Q: The target is a Cupin type-2 domain-containing protein from Prochlorococcus.

Target sequence: MKLKKFVPFCFLFIGTLALPQPSLAEEKIEVIPIIQSSKGLSGKNFNYLEGKPELRLLKVKIPVGLKTPIHTHPSPMLIHVTRGRLKHVRGEEINFFRAGDAFIESNNGGPHYVKNVGKKPAILHVGVVSVVGMPTAINK

Starting binder: HLTPEEKKLLKAMGQMRNALKFMQRYKDDRVSIRGQLEALGGGGDPAERAELERQLAITEREAADLQKDIEAFLKRHPSPEVKNIYRAFLAQ

A model of the two together, with the target as the first chain:
């Protein structure tokens, strides 16, 4: 007489370890300014243009070691660096930016260029407060 | 209220601090990249080694260019305050 007690399906009890979850005390919408100024990087005030308004949001990708032409902007602009490292040159004024940094170009700041001075492609998000028909940049 | 001369001096001091912050980043990048190359050793993936060597060369070139910019900046802004910021960086 062979008694085989063996073939219940081995069911896996995955006992969830009930770890205490951290208390999310008070979740709320946070508003954290990245940049807020009435002055551009040059230190000069800027002006909004007159005309039919047109906002632009640009994604600018700058390969390693490349630089823009020397240029000006006829419109005020917000620049947020989301990846990489930039060197900004206006005459003898040099400034450096990395991911997370922001700056303003005023429409009276004067000729400048930017160069990718990092080891990876740079990405900028650029908000332009402009008017219909006005170019984003004017090359020199 | 600051005078125009005081504003120019504070701006120049800020520009030197900004440049030196990025010089420190290049120094840190060199250490990190060289550490990764050492960890690869002779048996590491050749493509990974080539990419790290490319990144190191870029880092060294941009650090050298930044050093030239700093030296030119010191000639244009020879004030004791700007020089002291640079000397403090060198002494760390």
């Amino acid at each position: 007489m062979k008694l085989k007690k063996f073939v219940p399906f081995c069911f896996l009890f995955i006992g969830t370890l009930a770890l205490p979850q951290p208390s999310l005390a008070e979740e709320k919408i946070e508003v954290i300014p990245i940049i807020q100024s009435s002055k551009g990087l040059s230190g000069k005030n800027f002006n909004y243009l007159e005309g039919k308004p047109e906002l632009r949001l640009l994604k600018v990708k700058i390969p390693v070691g490349l630089k823009t032409p020397i240029h000006t902007h006829p419109s005020p602009m917000l620049i947020h660096v989301t990846r990489g490292r930039l060197k900004h040159v206006r005459g003898e004024e040099i400034n450096f930016f990395r991911a997370g940094d922001a700056f303003i170009e005023s429409n009276n700041g004067g000729p400048h260029y930017v160069k990718n001075v990092g080891k990876k492609p740079a990405i900028l998000h650029v908000g332009v407060v402009s008017v219909v028909g006005m170019p984003t940049a004017i090359n020199k | 209220h600051l005078t125009p001369e005081e504003k120019k001096l504070l701006k120049a001091m800020g520009q030197m601090r900004n440049a030196l912050k990025f010089m420190q980043r290049y120094k840190d990048d060199r250490v990190s990249i060289r550490g990764q190359l050492e960890a690869l050793g002779g048996g590491g993936d050749p493509a990974e080694r080539a990419e790290l060597e490319r990144q190191l060369a870029i880092t060294e070139r941009e650090a050298a260019d930044l050093q030239k910019d700093i030296e030119a900046f010191l000639k244009r802004h020879p004030s004791p305050e700007v020089k002291n910021i640079y000397r403090a960086f060198l002494a760390q």

A: All structures and outcomes here come from a model's predictions, and none is measured in an experiment.

Q: The first round substitutes F73H in the binder's second helix. What happens?

A: Predicted binding is stronger, and this design becomes the current lead. Neither the phenylalanine nor the smaller, more polar histidine makes a lasting contact with the target. Elsewhere, the binder's Q15 loses its hydrogen bond to the backbone of the target's I94. The contacts do not explain the gain, which may be indirect.

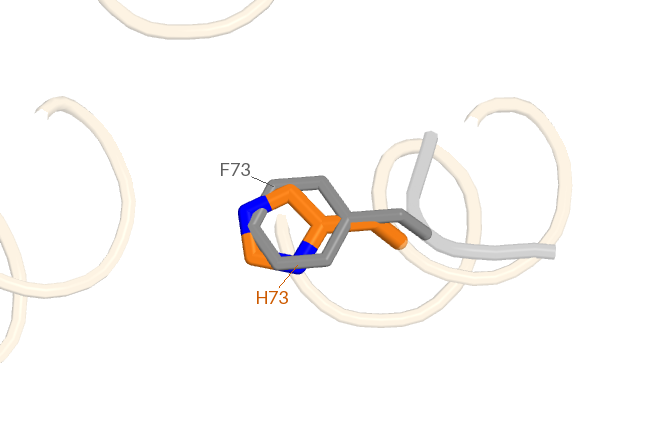
F73H on the binder, with no target residue near enough to draw; close-ups show the old side chain in gray, the new one in orange and target residues in blue. The close-ups each come from a single predicted structure, whose polar contacts are dashed; the description keeps to bonds found in a majority of the models.

Q: What does E62L do, in the same helix?

A: It makes the binder much less likely to bind, by the model, so the lead stays as it is. The binder's E62 forms a salt bridge with the target's K115 and rests against V117 in the adjoining loop. With leucine, the model cannot place the binder reliably. Leucine could suit a valine neighbor but offers nothing to a lysine's charge, so the salt bridge is probably what is missed.

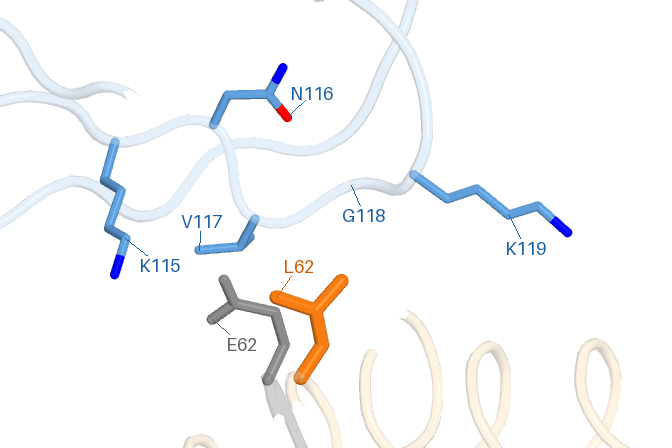
E62L beside the target's K115, V117 and K119.

Q: How does F22Y fare, in the first helix?

A: Predicted binding is far weaker, and the substitution is dropped. The binder's F22 nestles among the target's R85, F96, F97 and R98, all strand residues, where a ring can meet both aromatic groups and the long stems of arginines. Tyrosine adds only a hydroxyl, yet no dependable arrangement of the complex emerges. The site may lack room for that group, or a partner to hydrogen bond with it.

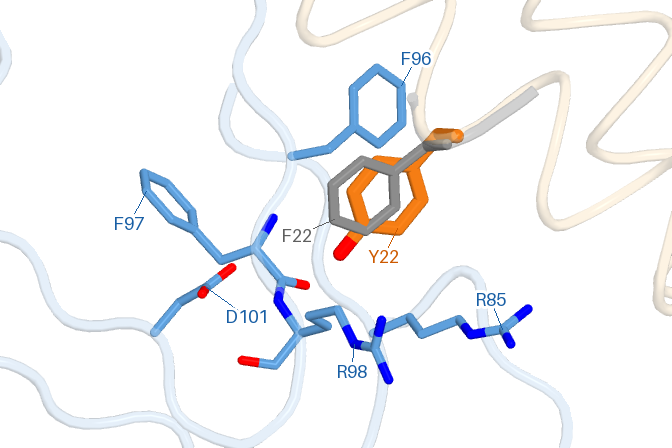
F22Y with the target's R85, F96, F97, R98 and D101.

Q: And F22A at the same position?

A: By the model, this design is also much less likely to bind, and the lead keeps F22. Alanine still reaches the target's F96 but gives up R85, F97 and R98. Together with the tyrosine result, this suggests a site that needs filling with a large nonpolar group and is particular about its shape.

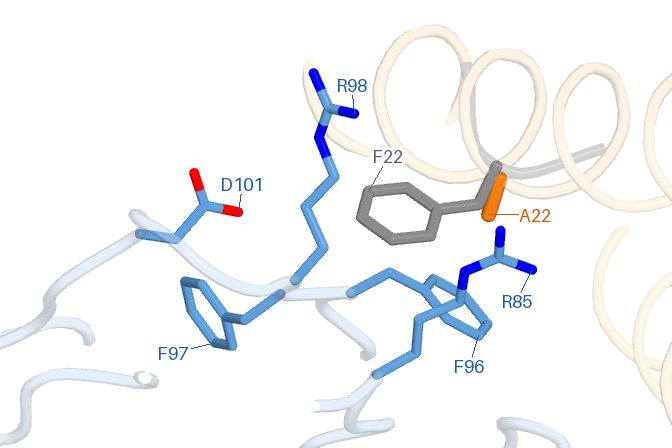
F22A with the target's R85, F96, F97 and R98.

Q: Next is R76K, toward the end of the second helix. What is the result?

A: Predicted binding weakens sharply, so arginine stays. The binder's R76 lies against the target's loop residue E92 and forms a salt bridge with it, and lysine does both as well. With the charge and the contacts preserved, the interface offers no clear reason for the drop.

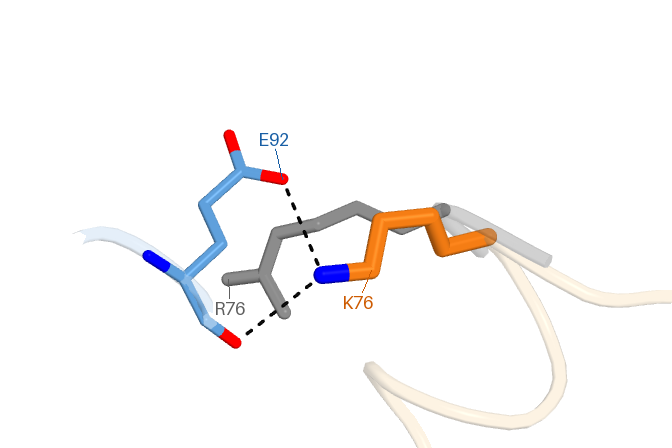
R76K next to the target's E92.

Q: What about A19M, in the first helix?

A: The model rates this design more likely to bind, and it becomes the current lead, carrying F73H/A19M. In the previous lead, the binder's A19 only grazes the target's F96, whereas methionine settles against the ring. A longer, flexible, nonpolar side chain suits an aromatic surface, and the gain plausibly comes from covering it more fully.

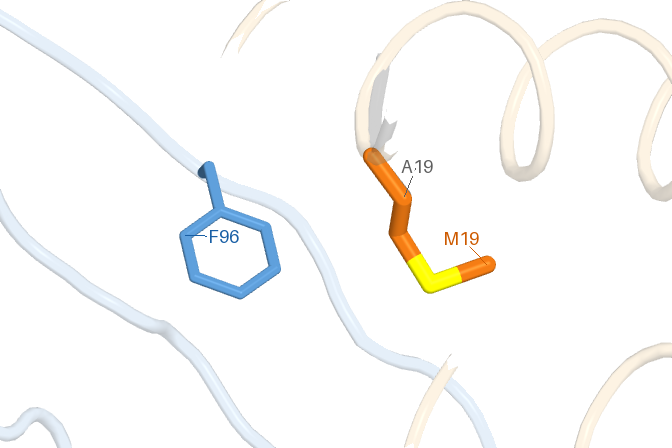
A19M next to the target's F96.

Q: Where does Y26N leave the design, further along that helix?

A: It leaves predicted binding much weaker, and the lead is unchanged. The binder's Y26 leans on the target's R85 and hydrogen bonds to the backbone of V117, linking a strand and a loop. With asparagine, the binder's position becomes uncertain. Asparagine can make hydrogen bonds too, but it probably lacks both the reach for this one and a broad face to set against the arginine.

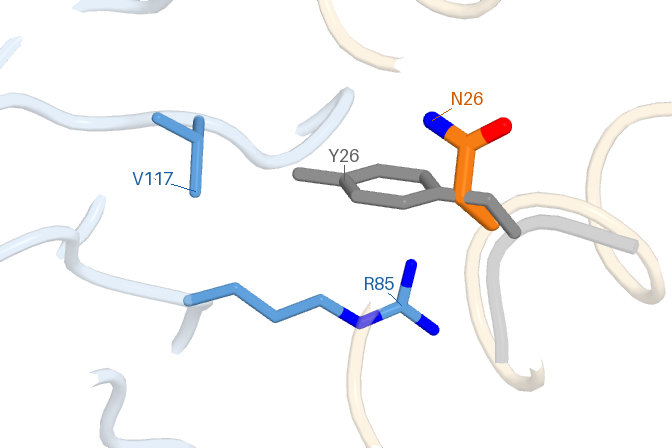
Y26N with the target's R85 and V117.

Q: What follows from N18V, also in the first helix?

A: The design is far less likely to bind, by the model, and is set aside. The binder's N18 both touches the target's F96 and hydrogen bonds to its backbone. Valine keeps the touch but has no polar group for the bond. The binder's Q15 regains its bond to the target's I94, but M19 comes away from F96, F22 from F97 and Y26 from R85. This suggests that the asparagine's hydrogen bond helps seat the whole helix against the strand.

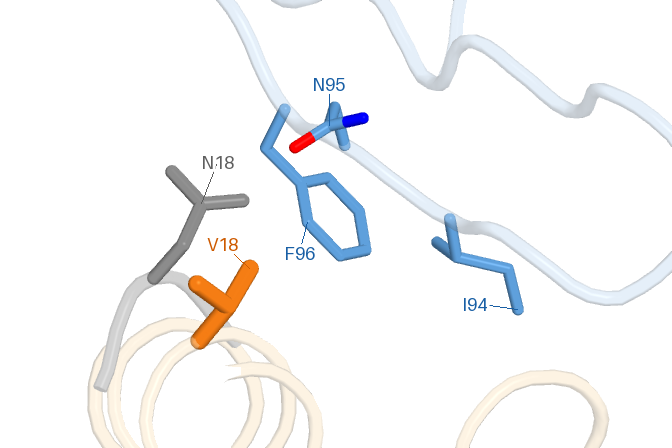
N18V with the target's I94, N95 and F96.

Q: How does R54Q compare, in the second helix?

A: Predicted binding is essentially unchanged, and the lead keeps R54. That arginine only brushes the target's V64 and K119, and glutamine has no persistent contact. The position seems peripheral enough that removing its charge matters little.

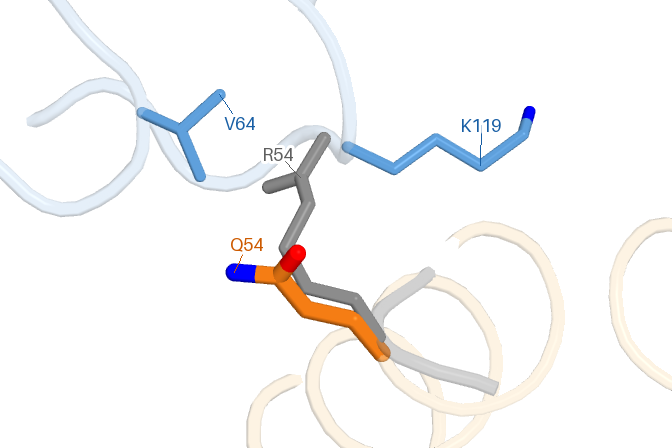
R54Q near the target's V64 and K119.

Q: One helical turn along, what does I58H do?

A: It brings a large fall in predicted binding and is not kept. The binder's I58 sits against the target's V64, a natural nonpolar pairing. Histidine keeps that contact, adds one with K119 and hydrogen bonds to the backbone of G118. However, the binder's I33 and Q55 both lose the target's K119, and Y26 loses R85. The polar ring may win its local contacts by disturbing the fit around it.

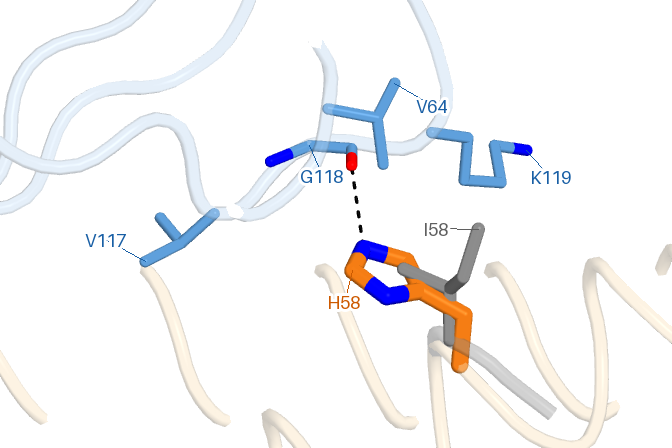
I58H with the target's V64, V117, G118 and K119.

Q: Back at binder position 62, what happens with E62D?

A: The model finds this design much less likely to bind, so glutamate remains. Where E62 pairs with the target's K115 and lies against V117, the aspartate version has no trustworthy placement. Aspartate has the same charge but is one carbon shorter. Since leucine also does badly, the position appears to need both a negative charge and the length to deliver it.

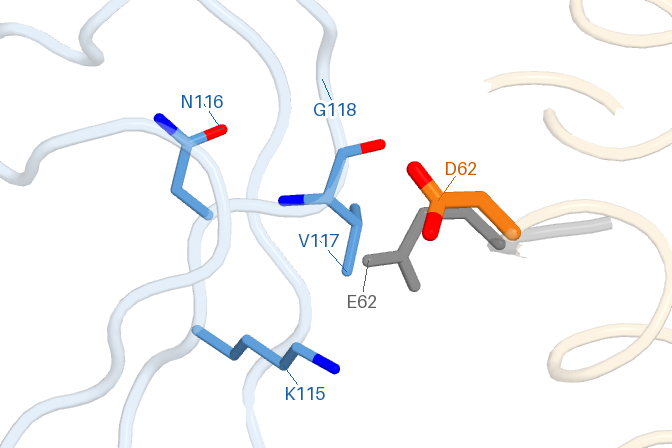
E62D with the target's K115, N116, V117 and G118.

Q: What is the outcome of R25L, in the first helix?

A: Predicted binding strengthens, and the current lead is now F73H/A19M/R25L. The binder's R25 lies against the target's R98, putting positive charges close together. Leucine removes that pairing and rests on the target's R85 instead, presumably along its hydrocarbon stem. Relief of repulsion and the new nonpolar contact may both help, and this round cannot separate them.

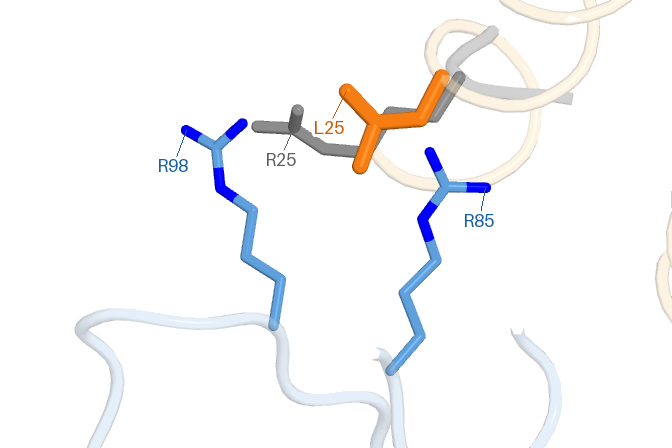
R25L with the target's R85 and R98.

Q: How does N18I do on this lead?

A: It is far less likely to bind, by the model, and N18 stays. Like valine, isoleucine touches the target's F96 but cannot hydrogen bond to its backbone. This time no other contacts are seen to go, which points more directly to the missing bond, although both side chains are also branched near the backbone and may fit awkwardly.

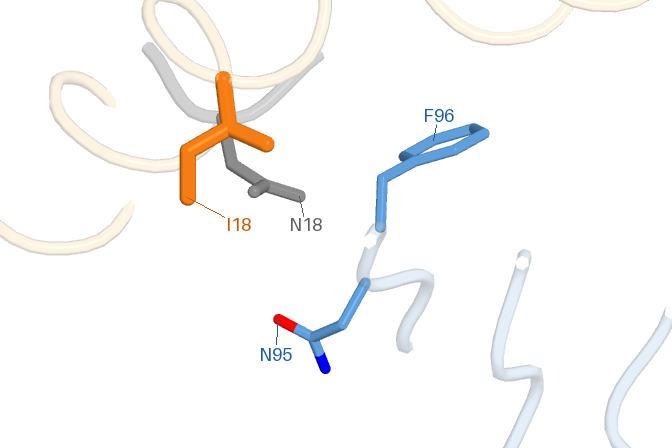
N18I with the target's N95 and F96.

Q: R76K comes up again, now with A19M and R25L in place. What happens?

A: Predicted binding stays about level, and the lead retains arginine. Here the binder's R76 touches the target's E92 and hydrogen bonds to its backbone, while lysine touches it and forms a salt bridge. That may be an even trade. The same substitution was very costly earlier, so its effect seems to depend on the rest of the design or on variation in the predictions.

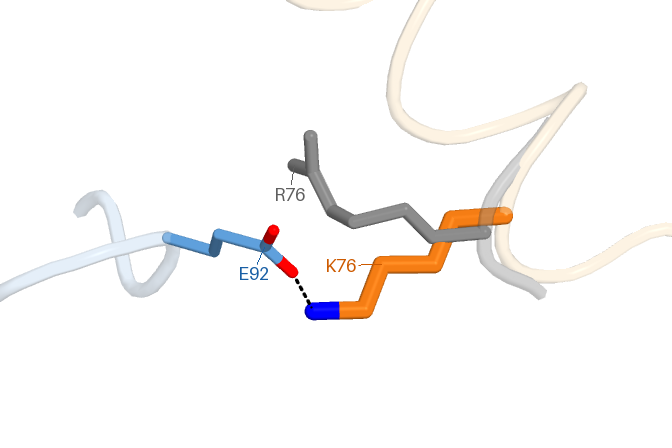
R76K beside the target's E92.

Q: What does N18F give?

A: It gives much weaker predicted binding, and the lead stands. Phenylalanine loses both the contact and the backbone hydrogen bond with the target's F96, and only skims N95. The binder's Q15 bonds to the target's I94 and D65 pairs with K115, but M19 leaves F96, and F22 loses F97 and R98. The bulky ring probably shifts the helix. All the replacements tried here lack asparagine's amide, the likeliest common cause.

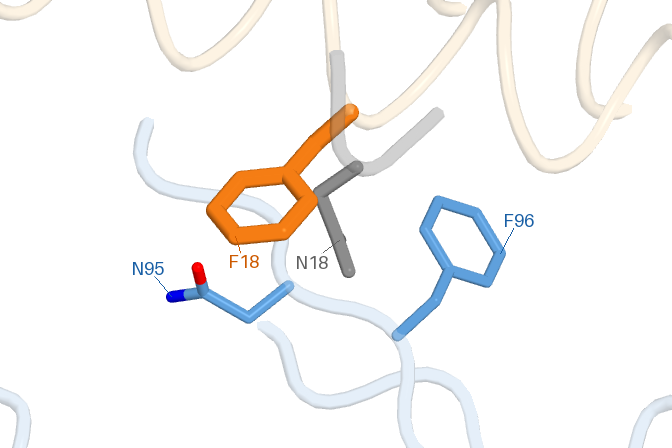
N18F with the target's N95 and F96.

Q: And D29A, late in the first helix?

A: By the model, the binder becomes much less likely to bind, so aspartate is kept. The binder's D29 forms salt bridges with the target's R85 and K119. Alanine makes no stable contact, and the binder's Y26 also slips off R85. Besides attracting these positive groups, the aspartate may hold R85 where the tyrosine can meet it.

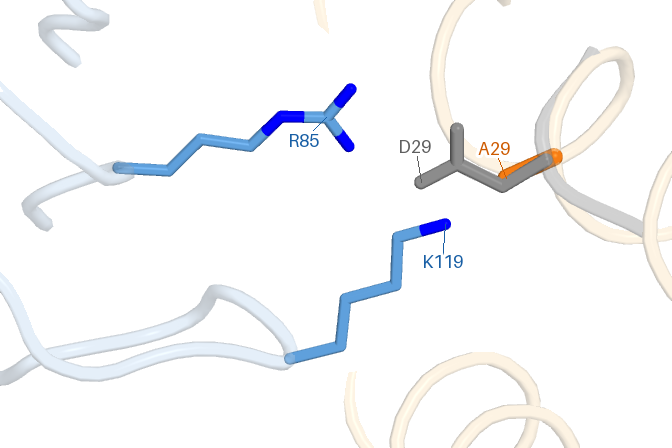
D29A with the target's R85 and K119.

Q: Which design is best overall?

A: It is the one carrying A19M/R25L/F73H. Its predicted binding is far stronger than the starting binder's, and the model is confident in its interface.

Final binder: HLTPEEKKLLKAMGQMRNMLKFMQLYKDDRVSIRGQLEALGGGGDPAERAELERQLAITEREAADLQKDIEAHLKRHPSPEVKNIYRAFLAQ

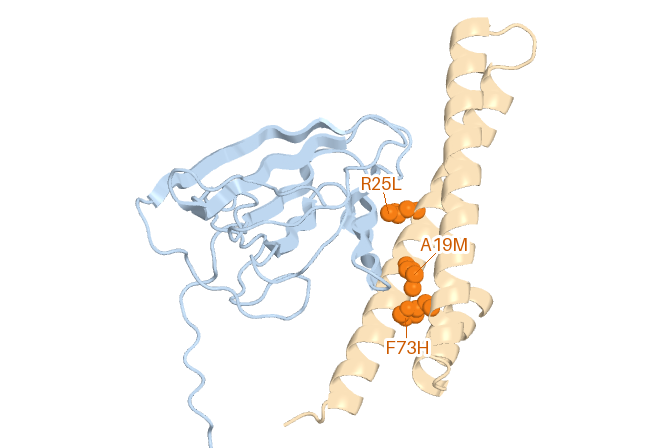
The final complex, with the target in pale blue, the binder in pale orange and the side chains of A19M, R25L and F73H as orange spheres.

Q: What does this target want from a binder?

A: The predictions favor nonpolar cover for the strand surface around the target's F96. That means phenylalanine at binder position 22, methionine rather than alanine at 19, and asparagine at 18 to hydrogen bond with the strand's backbone. Toward the target's loops, they favor tyrosine at 26, spanning R85 and the V117 backbone, and isoleucine at 58 against V64.

The target's positive groups are best met by well-placed acids on the binder: aspartate at 29 for R85 and K119, and full-length glutamate at 62 for K115. Near the target's R98, leucine at 25 is preferred to another arginine. Arginine is the safer choice at 76, opposite E92, and histidine at 73 is favored for reasons the contacts do not show.

The predictions argue against shrinking the ring at 22 or adding a hydroxyl to it, putting a hydrophobic residue at 18, shortening 26 or 62, removing the charge at 29 or 62, and placing histidine at 58, where new contacts come at the expense of their neighbors.